# A nanobody interface with the UPF0102 protein Cha6605_3399

## The starting design and its pose

The starting design was a nanobody (VHH) modelled against the UPF0102 protein Cha6605_3399 from Cyanophyceae, where it lay across a helix and reached the neighbouring strand and loops. Nothing was measured experimentally: all structures and effects on binding were computed.

Target sequence: MNTGKQGEEVVAQWLTHRGGKILHHRWRWKRGEIDLIAIEADTLLFIEVKTRNRANWDADGLLAITPQKQATIVRSAELFLLKYPHLSEYPCRFDVAIVRHQPIDRSIVGIPLQIVTDLTTDERWLLLDYITSAFDGV

Starting nanobody: QLQLVESGGGLVQAGGSLRLSCTASGSAQAMGWFRQGPGKEREFVASIFLLVGGTYYVDSVKGRFTISRDNAKNTLYLQMNSLKSEDTAVYYCAAKASFSSPKFDHWGKGTRVTVSS

The two are predicted to dock like this:
């Protein structure tokens, strides 16, 4: 199973539950890439989904998105607006979602925002945190 | 505060050409041109995204108008060719300062273009 796709799915379900509308999953065009694109409360969201495994939980919880990756995401957002010019009238925001992938028998520490369980693989995906306006595109 | 100053407007015969300029005092995410003809609402003309250089034009000016930017001078241009009387308007330079702003939230005072027959 594609780990990145399931991580994006738990974020998409959480956004939909709170009234958001998913526009694209894994959008690609002209070397632009964005994990998830949505609209919520008349704001266009460009969402980076970062999946953490057990090894990263204690050692590297502070690193979210490198400056180089931020610049790539911002460039991708401009490409998106070029392709869909009617969406350029929305204010835009760059968000980061923190997702954990773990086996179903592993206990859950804390209260995740959303859970997706795949019983065919005995795995689950936990949305641990959602950081609005994680970086600026200027 | 981002400031936008247009220049280059004037009187021109139909079929002629004009180049408008807009000097910006700072950085922006996107810049563009809008126009307001007599008795009409302001309408979009053209825009350019400052990171990727992508451009967009309203259909009525495609093939006749070209938007461009000189990064060294922080100046936006609109080259207007094959002008028609319906292009008569006050032309406004506009900018979107950041992604979190409304589409275009900074405006120049405008420069008048009159196309005579």
């Amino acid at each position: 199973m594609n780990t990145g796709k399931q991580g994006e799915e738990v974020v998409a379900q959480w956004l939909t539950h709170r009234g958001g509308k998913i526009l694209h999953h894994r959008w690609r065009w002209k070397r632009g890439e964005i994990d998830l694109i949505a609209i919520e409360a008349d704001t266009l969201l460009f969402i980076e989904v970062k999946t953490r495994n057990r090894a990263n939980w204690d050692a590297d919880g502070l690193l979210a998105i490198t400056p180089q990756k931020q610049a790539t995401i911002v460039r991708s957002a401009e490409l998106f607006l070029l392709k869909y010019p009617h969406l350029s009238e929305y204010p835009c925001r760059f968000d980061v979602a923190i997702v954990r992938h773990q086996p179903i028998d592993r206990s859950i520490v804390g209260i995740p925002l959303q859970i997706v369980t795949d019983l065919t693989t005995d795995e689950r995906w936990l949305l641990l945190d959602y950081i609005t306006s994680a970086f600026d595109g200027v | 505060q981002l400031q936008l100053v247009e220049s280059g407007g004037g009187l021109v015969q139909a079929g002629g050409s004009l180049r408008l300029s807009c000097t910006a005092s700072g950085s922006a995410q996107a810049m563009g041109w809008f126009r307001q003809g007599p008795g009409k609402e302001r309408e979009f003309v053209a825009s350019i995204f400052l990171l990727v250089g992508g451009t967009y034009y309203v259909d009525s000016v495609k093939g006749r108008f070209t938007i461009s930017r000189d990064n060294a001078k922080n100046t936006l241009y609109l080259q207007m060719n094959s002008l028609k009387s319906e292009d008569t308007a006050v032309y406004y330079c506009a900018a979107k300062a950041s992604f979190s702003s409304p589409k275009f939230d900074h405006w120049g005072k405008g420069t008048r273009v009159t196309v005579s027959s």

Residues were numbered sequentially along each chain, without an antibody scheme. The binder's Phe49 rested against Glu78, Leu81 and Leu82 of the target helix, and the backbones of its Leu51 and Val52 hydrogen bonded to Glu78. Its Phe99 sat between that helix and the strand bearing Cys92 and Phe94. At the margins, binder Tyr56 met target Pro85, and binder Ser98 met target Val138. Each variant was made by swapping binder residues in the running best and was then compared with it.

## The helix face and the adjoining pocket

The first swap, V52T, replaced a valine that lay against target Arg75, Glu78 and Leu79. With it, the binder's engagement was predicted to be preserved, and the starting design remained the running best. Thr52 added a hydrogen bond to Glu78 but left Leu79, and binder Leu51 lost its backbone bond to Glu78. The gain and losses may have cancelled.

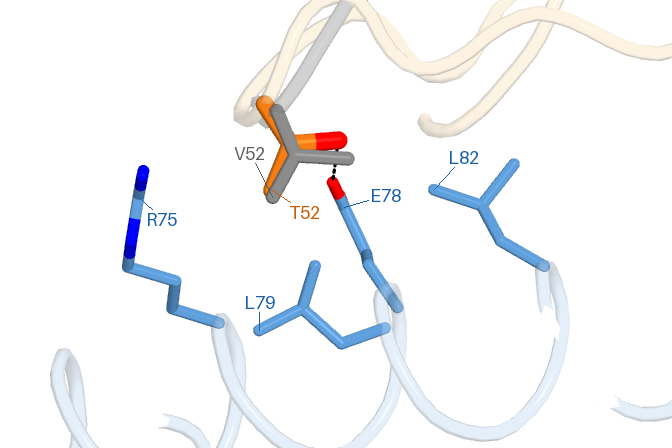
V52T, with the old side chain in gray, the new one in orange, and target Arg75, Glu78, Leu79 and Leu82 in blue. The close-ups each come from a single predicted structure, whose polar contacts are dashed; the text follows the consensus of the predictions, so the two can differ.

F99M removed the ring from a pocket formed by target Val74, Ala77, Glu78, Leu81, Cys92, Phe94 and Gly137, where Phe99 also bonded backbone to backbone with Cys92. This variant was predicted to bind worse and was dropped. It could not be placed reliably on the target, perhaps because a flexible methionine fills the pocket less well than a broad ring.

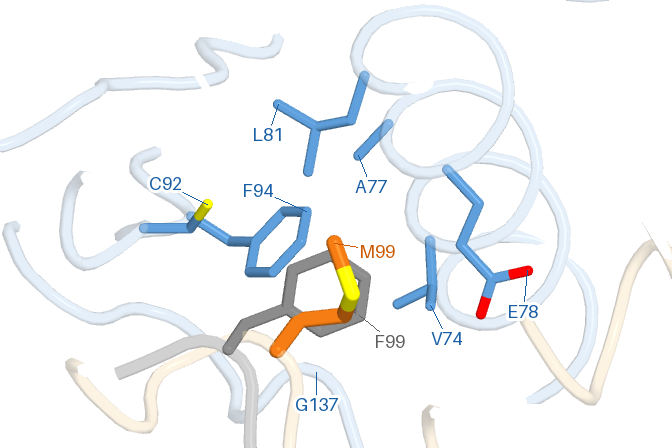
F99M among target Val74, Ala77, Glu78, Leu81, Cys92, Phe94 and Gly137.

S100Y and K103E together changed a serine that grazed target Pro91 and Cys92 and a lysine with no lasting contact. The computed effect was unfavorable for binding, and neither was kept. The pose was uncertain, so the added bulk and the reversed charge both remained possible causes.

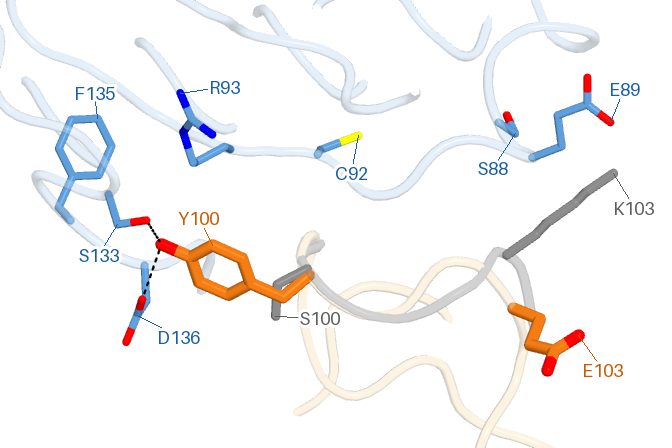
S100Y and K103E, with target residues including Ser88, Glu89, Cys92, Arg93 and Asp136.

F99W put a larger ring in place of the phenylalanine between the target's helix and strand. Predicted binding went up greatly, and this became the running best. Trp99 retained the pocket contacts and the bond with Cys92, and added a hydrogen bond to the backbone of target Gly137. The indole probably filled the space more fully while offering an NH donor that phenylalanine lacks.

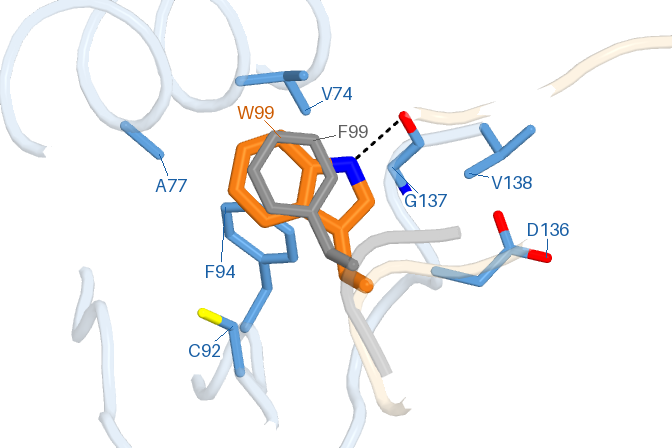
F99W with target Val74, Ala77, Cys92, Phe94, Asp136, Gly137 and Val138.

## Around Ser88 and the helix leucines

A30R lengthened a residue that had no persistent contact with the target. Once the binder took on this swap, its engagement was predicted to be enhanced, and Arg30 joined Trp99 in the running best. The arginine only brushed target Ser88, too little to explain the gain.

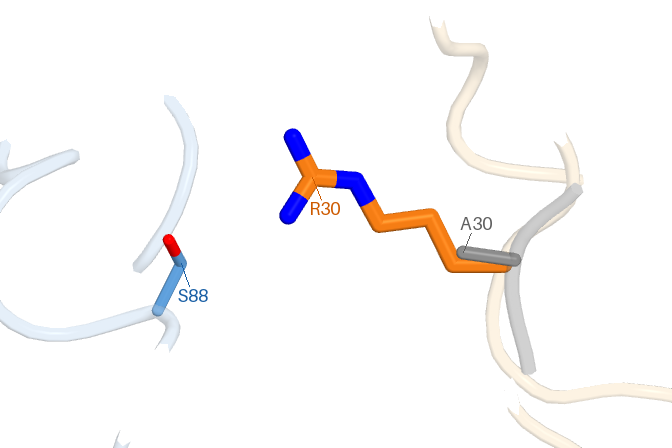
A30R beside target Ser88.

F49W and G54Y enlarged both the phenylalanine resting on target Glu78, Leu81 and Leu82 and a glycine that skimmed Leu82. The variant was expected to bind far worse and was discarded. No dependable pose emerged. Either ring might have crowded the helix, or the binder's loop might have needed glycine's flexibility, but the swaps were not tested separately.

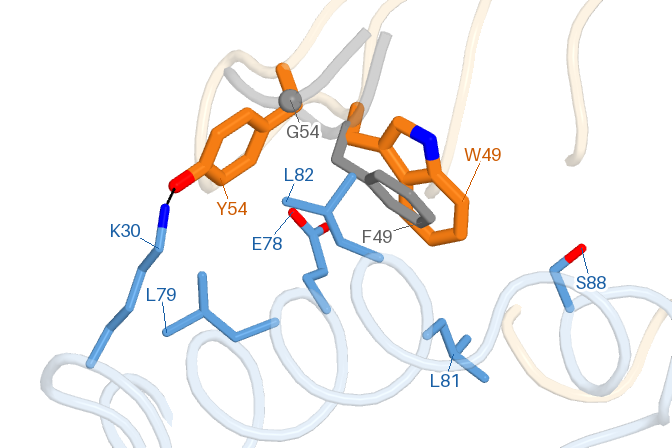
F49W and G54Y with target Lys30, Glu78, Leu79, Leu81, Leu82 and Ser88.

## The pocket and its rim

W99F and P102G were made together. In the running best, Trp99 occupied the pocket, by now also reaching target Phe46, while Pro102 leaned on target Pro91. The modelled effect on binding was unfavorable, so both residues stayed. Phe99 lacked the Phe46 contact and the Gly137 hydrogen bond, and Gly102 made only faint contact along target Ser88 to Pro91. The earlier single swap suggested that losing tryptophan contributed, though the glycine's share was unknown.

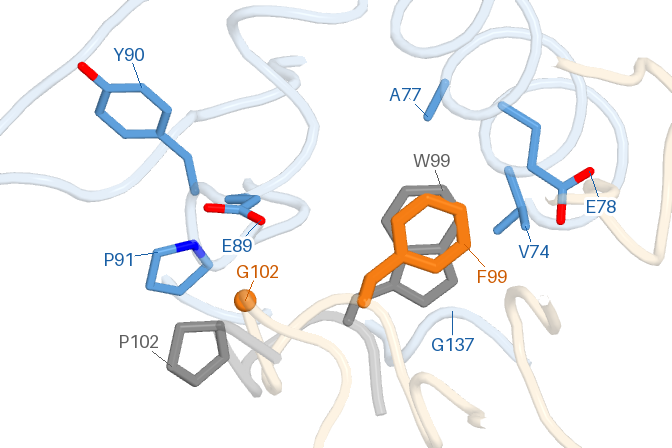
W99F and P102G with target Val74, Ala77, Glu78, Glu89, Tyr90, Pro91 and Gly137.

S101W replaced a serine in glancing contact with target Tyr90 and Pro91. Predicted binding stayed put, and the swap was not adopted. Trp101 found no stable partner, although binder Pro102 gained contact with target Glu89. A large ring apparently offered little without a pocket to receive it.

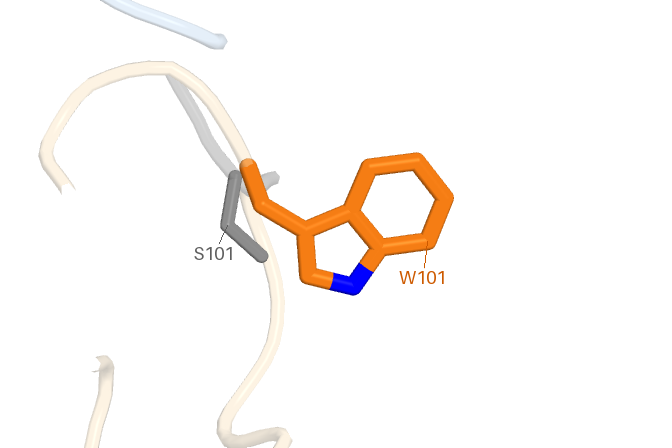
S101W, with no target residue near enough to be drawn.

K96T and A97M altered a lysine that hydrogen bonded to the backbone of target Ser88 and an alanine that grazed target Val138. With this pair, engagement was predicted to be impaired, and the running best stood. Thr96 lost the bond, Met97 still only grazed Val138, and Trp99 lost contact with target Phe46. Binder Arg30 picked up a bond to the Ser88 backbone and Pro102 settled against target Glu89 and Tyr90, seemingly without making up the deficit. Neither swap could be blamed alone.

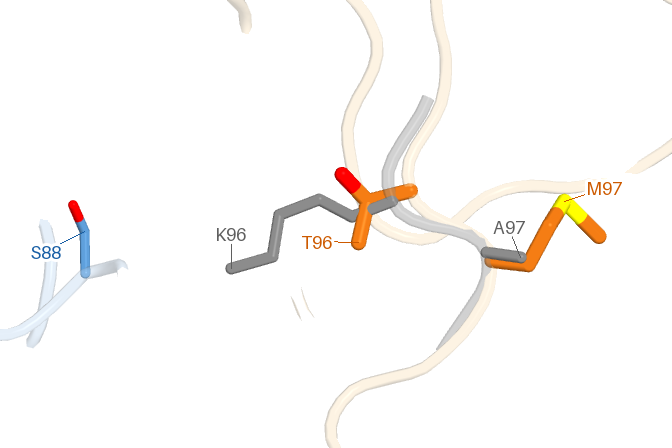
K96T and A97M with target Ser88.

## The Leu82 patch and the periphery

T55V and Y56Q changed two neighbours of target Leu82: the threonine touched it lightly, while the tyrosine lay against it and bonded to its backbone. The variant brought no predicted gain or loss and was set aside. Val55 stayed marginal, Gln56 kept the contact without the bond, and binder Lys96 gained a bond to the backbone of target Tyr90. The tyrosine's bond thus appeared dispensable or replaceable.

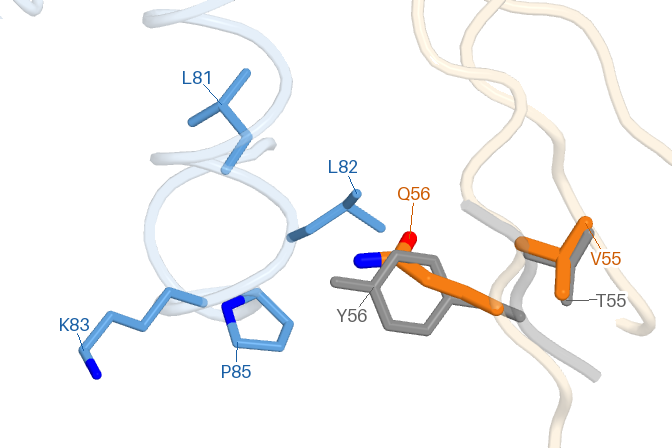
T55V and Y56Q with target Leu81, Leu82, Lys83 and Pro85.

F49H and P102N put polar residues in place of the ring on the target's helix leucines and the proline against target Pro91. The computed effect was strongly unfavorable for binding, and the pair was rejected. The complex had no well-defined arrangement, and weakening either nonpolar contact could have been responsible.

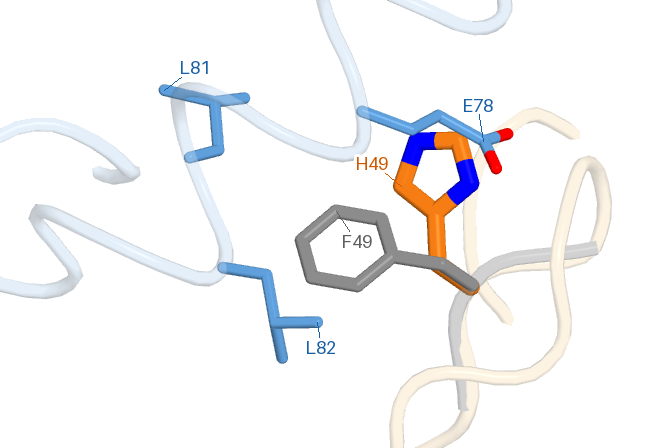
F49H in the paired variant, laid onto the earlier design's pose, with target Glu78, Leu81 and Leu82.

R30T shortened the arginine that brushed target Ser88. Modelled binding held about level, and Arg30 was retained. Thr30 made no consistent contact, which suggested that the earlier gain over alanine required neither a positive charge nor the touch on Ser88.

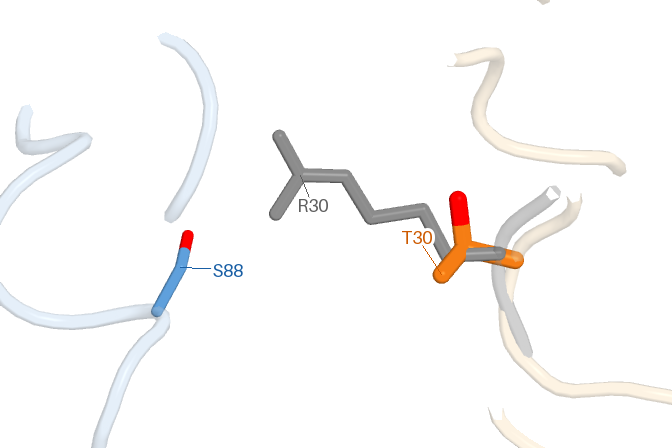
R30T beside target Ser88.

F49H was then made alone, changing the ring against target Glu78, Leu81 and Leu82 while leaving binder Pro102 intact. Engagement was predicted to be severely impaired, and Phe49 stayed. Again the pose was unresolved. Histidine was therefore sufficient for a large loss, probably because its smaller, more polar ring suited the leucines poorly.

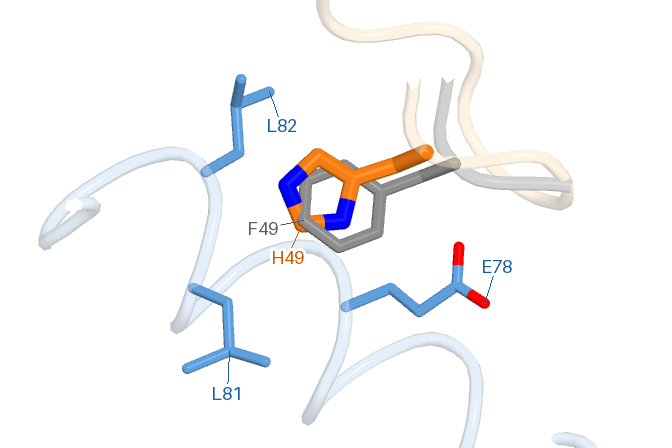
F49H alone, with target Glu78, Leu81 and Leu82.

## The loop over Glu78

L50R placed a positive charge where leucine had only skimmed target Glu78. This variant was expected to bind about equally well and was not carried forward. Arg50 bonded through its backbone to Glu78, hydrogen bonded to the backbone of target Gly137 and lay against target Val138. The cost of ordering and desolvating an arginine may have offset these additions.

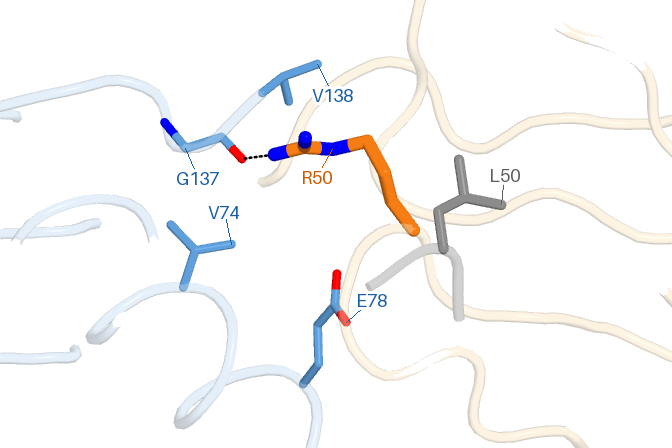
L50R with target Val74, Glu78, Gly137 and Val138.

L51V and V52T changed a leucine touching target Val74, Arg75 and Glu78 and a valine touching Arg75, Glu78 and Leu79. The predicted effect was favorable for binding, and both entered the running best. Val51 gave up Val74, but both backbone bonds to Glu78 survived, and Thr52 added its own hydrogen bond to Glu78 while keeping Leu79. The smaller neighbour may have let threonine bond without the losses seen earlier. However, L51V was never tried alone and the background had changed, so the credit belonged to the pair.

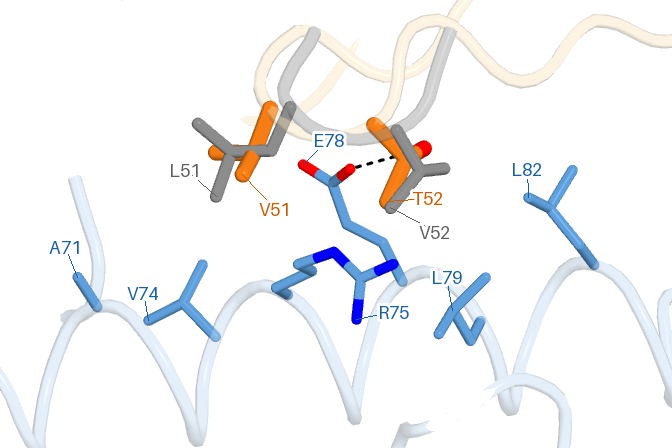
L51V and V52T with target Ala71, Val74, Arg75, Glu78, Leu79 and Leu82.

## The interface as a whole

The best design overall carried A30R, L51V, V52T and F99W. It was predicted to bind far better than the starting design, and its interface was modelled with confidence.

Final nanobody: QLQLVESGGGLVQAGGSLRLSCTASGSAQRMGWFRQGPGKEREFVASIFLVTGGTYYVDSVKGRFTISRDNAKNTLYLQMNSLKSEDTAVYYCAAKASWSSPKFDHWGKGTRVTVSS

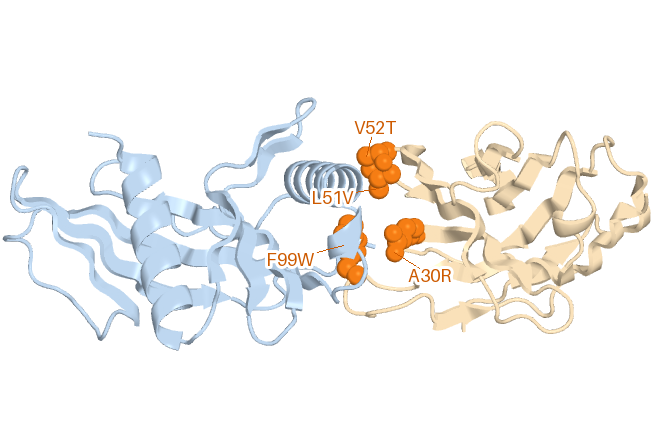
The final complex, with the target in pale blue, the binder in pale orange and the side chains that differ from the start as orange spheres.

The predictions favored a binder with two aromatic anchors. At position 99, they preferred tryptophan, which filled the pocket between helix and strand and bonded to the target backbone at Cys92 and Gly137. At position 49, they preferred phenylalanine's nonpolar ring against target Leu81 and Leu82. Nearby, the compact pair Val51 and Thr52 held target Glu78 through backbone and side-chain hydrogen bonds. Arginine or threonine at binder position 30 fared better than alanine for unclear reasons, and keeping Lys96 and Pro102 was supported only by paired swaps.

The predictions argued against methionine at 99, histidine at 49, and enlarging 49 and 54 together, as well as against the S100Y and K103E pair. Swaps at binder positions 50, 55, 56 and 101 were tolerated but brought no computed benefit, even where they added contacts.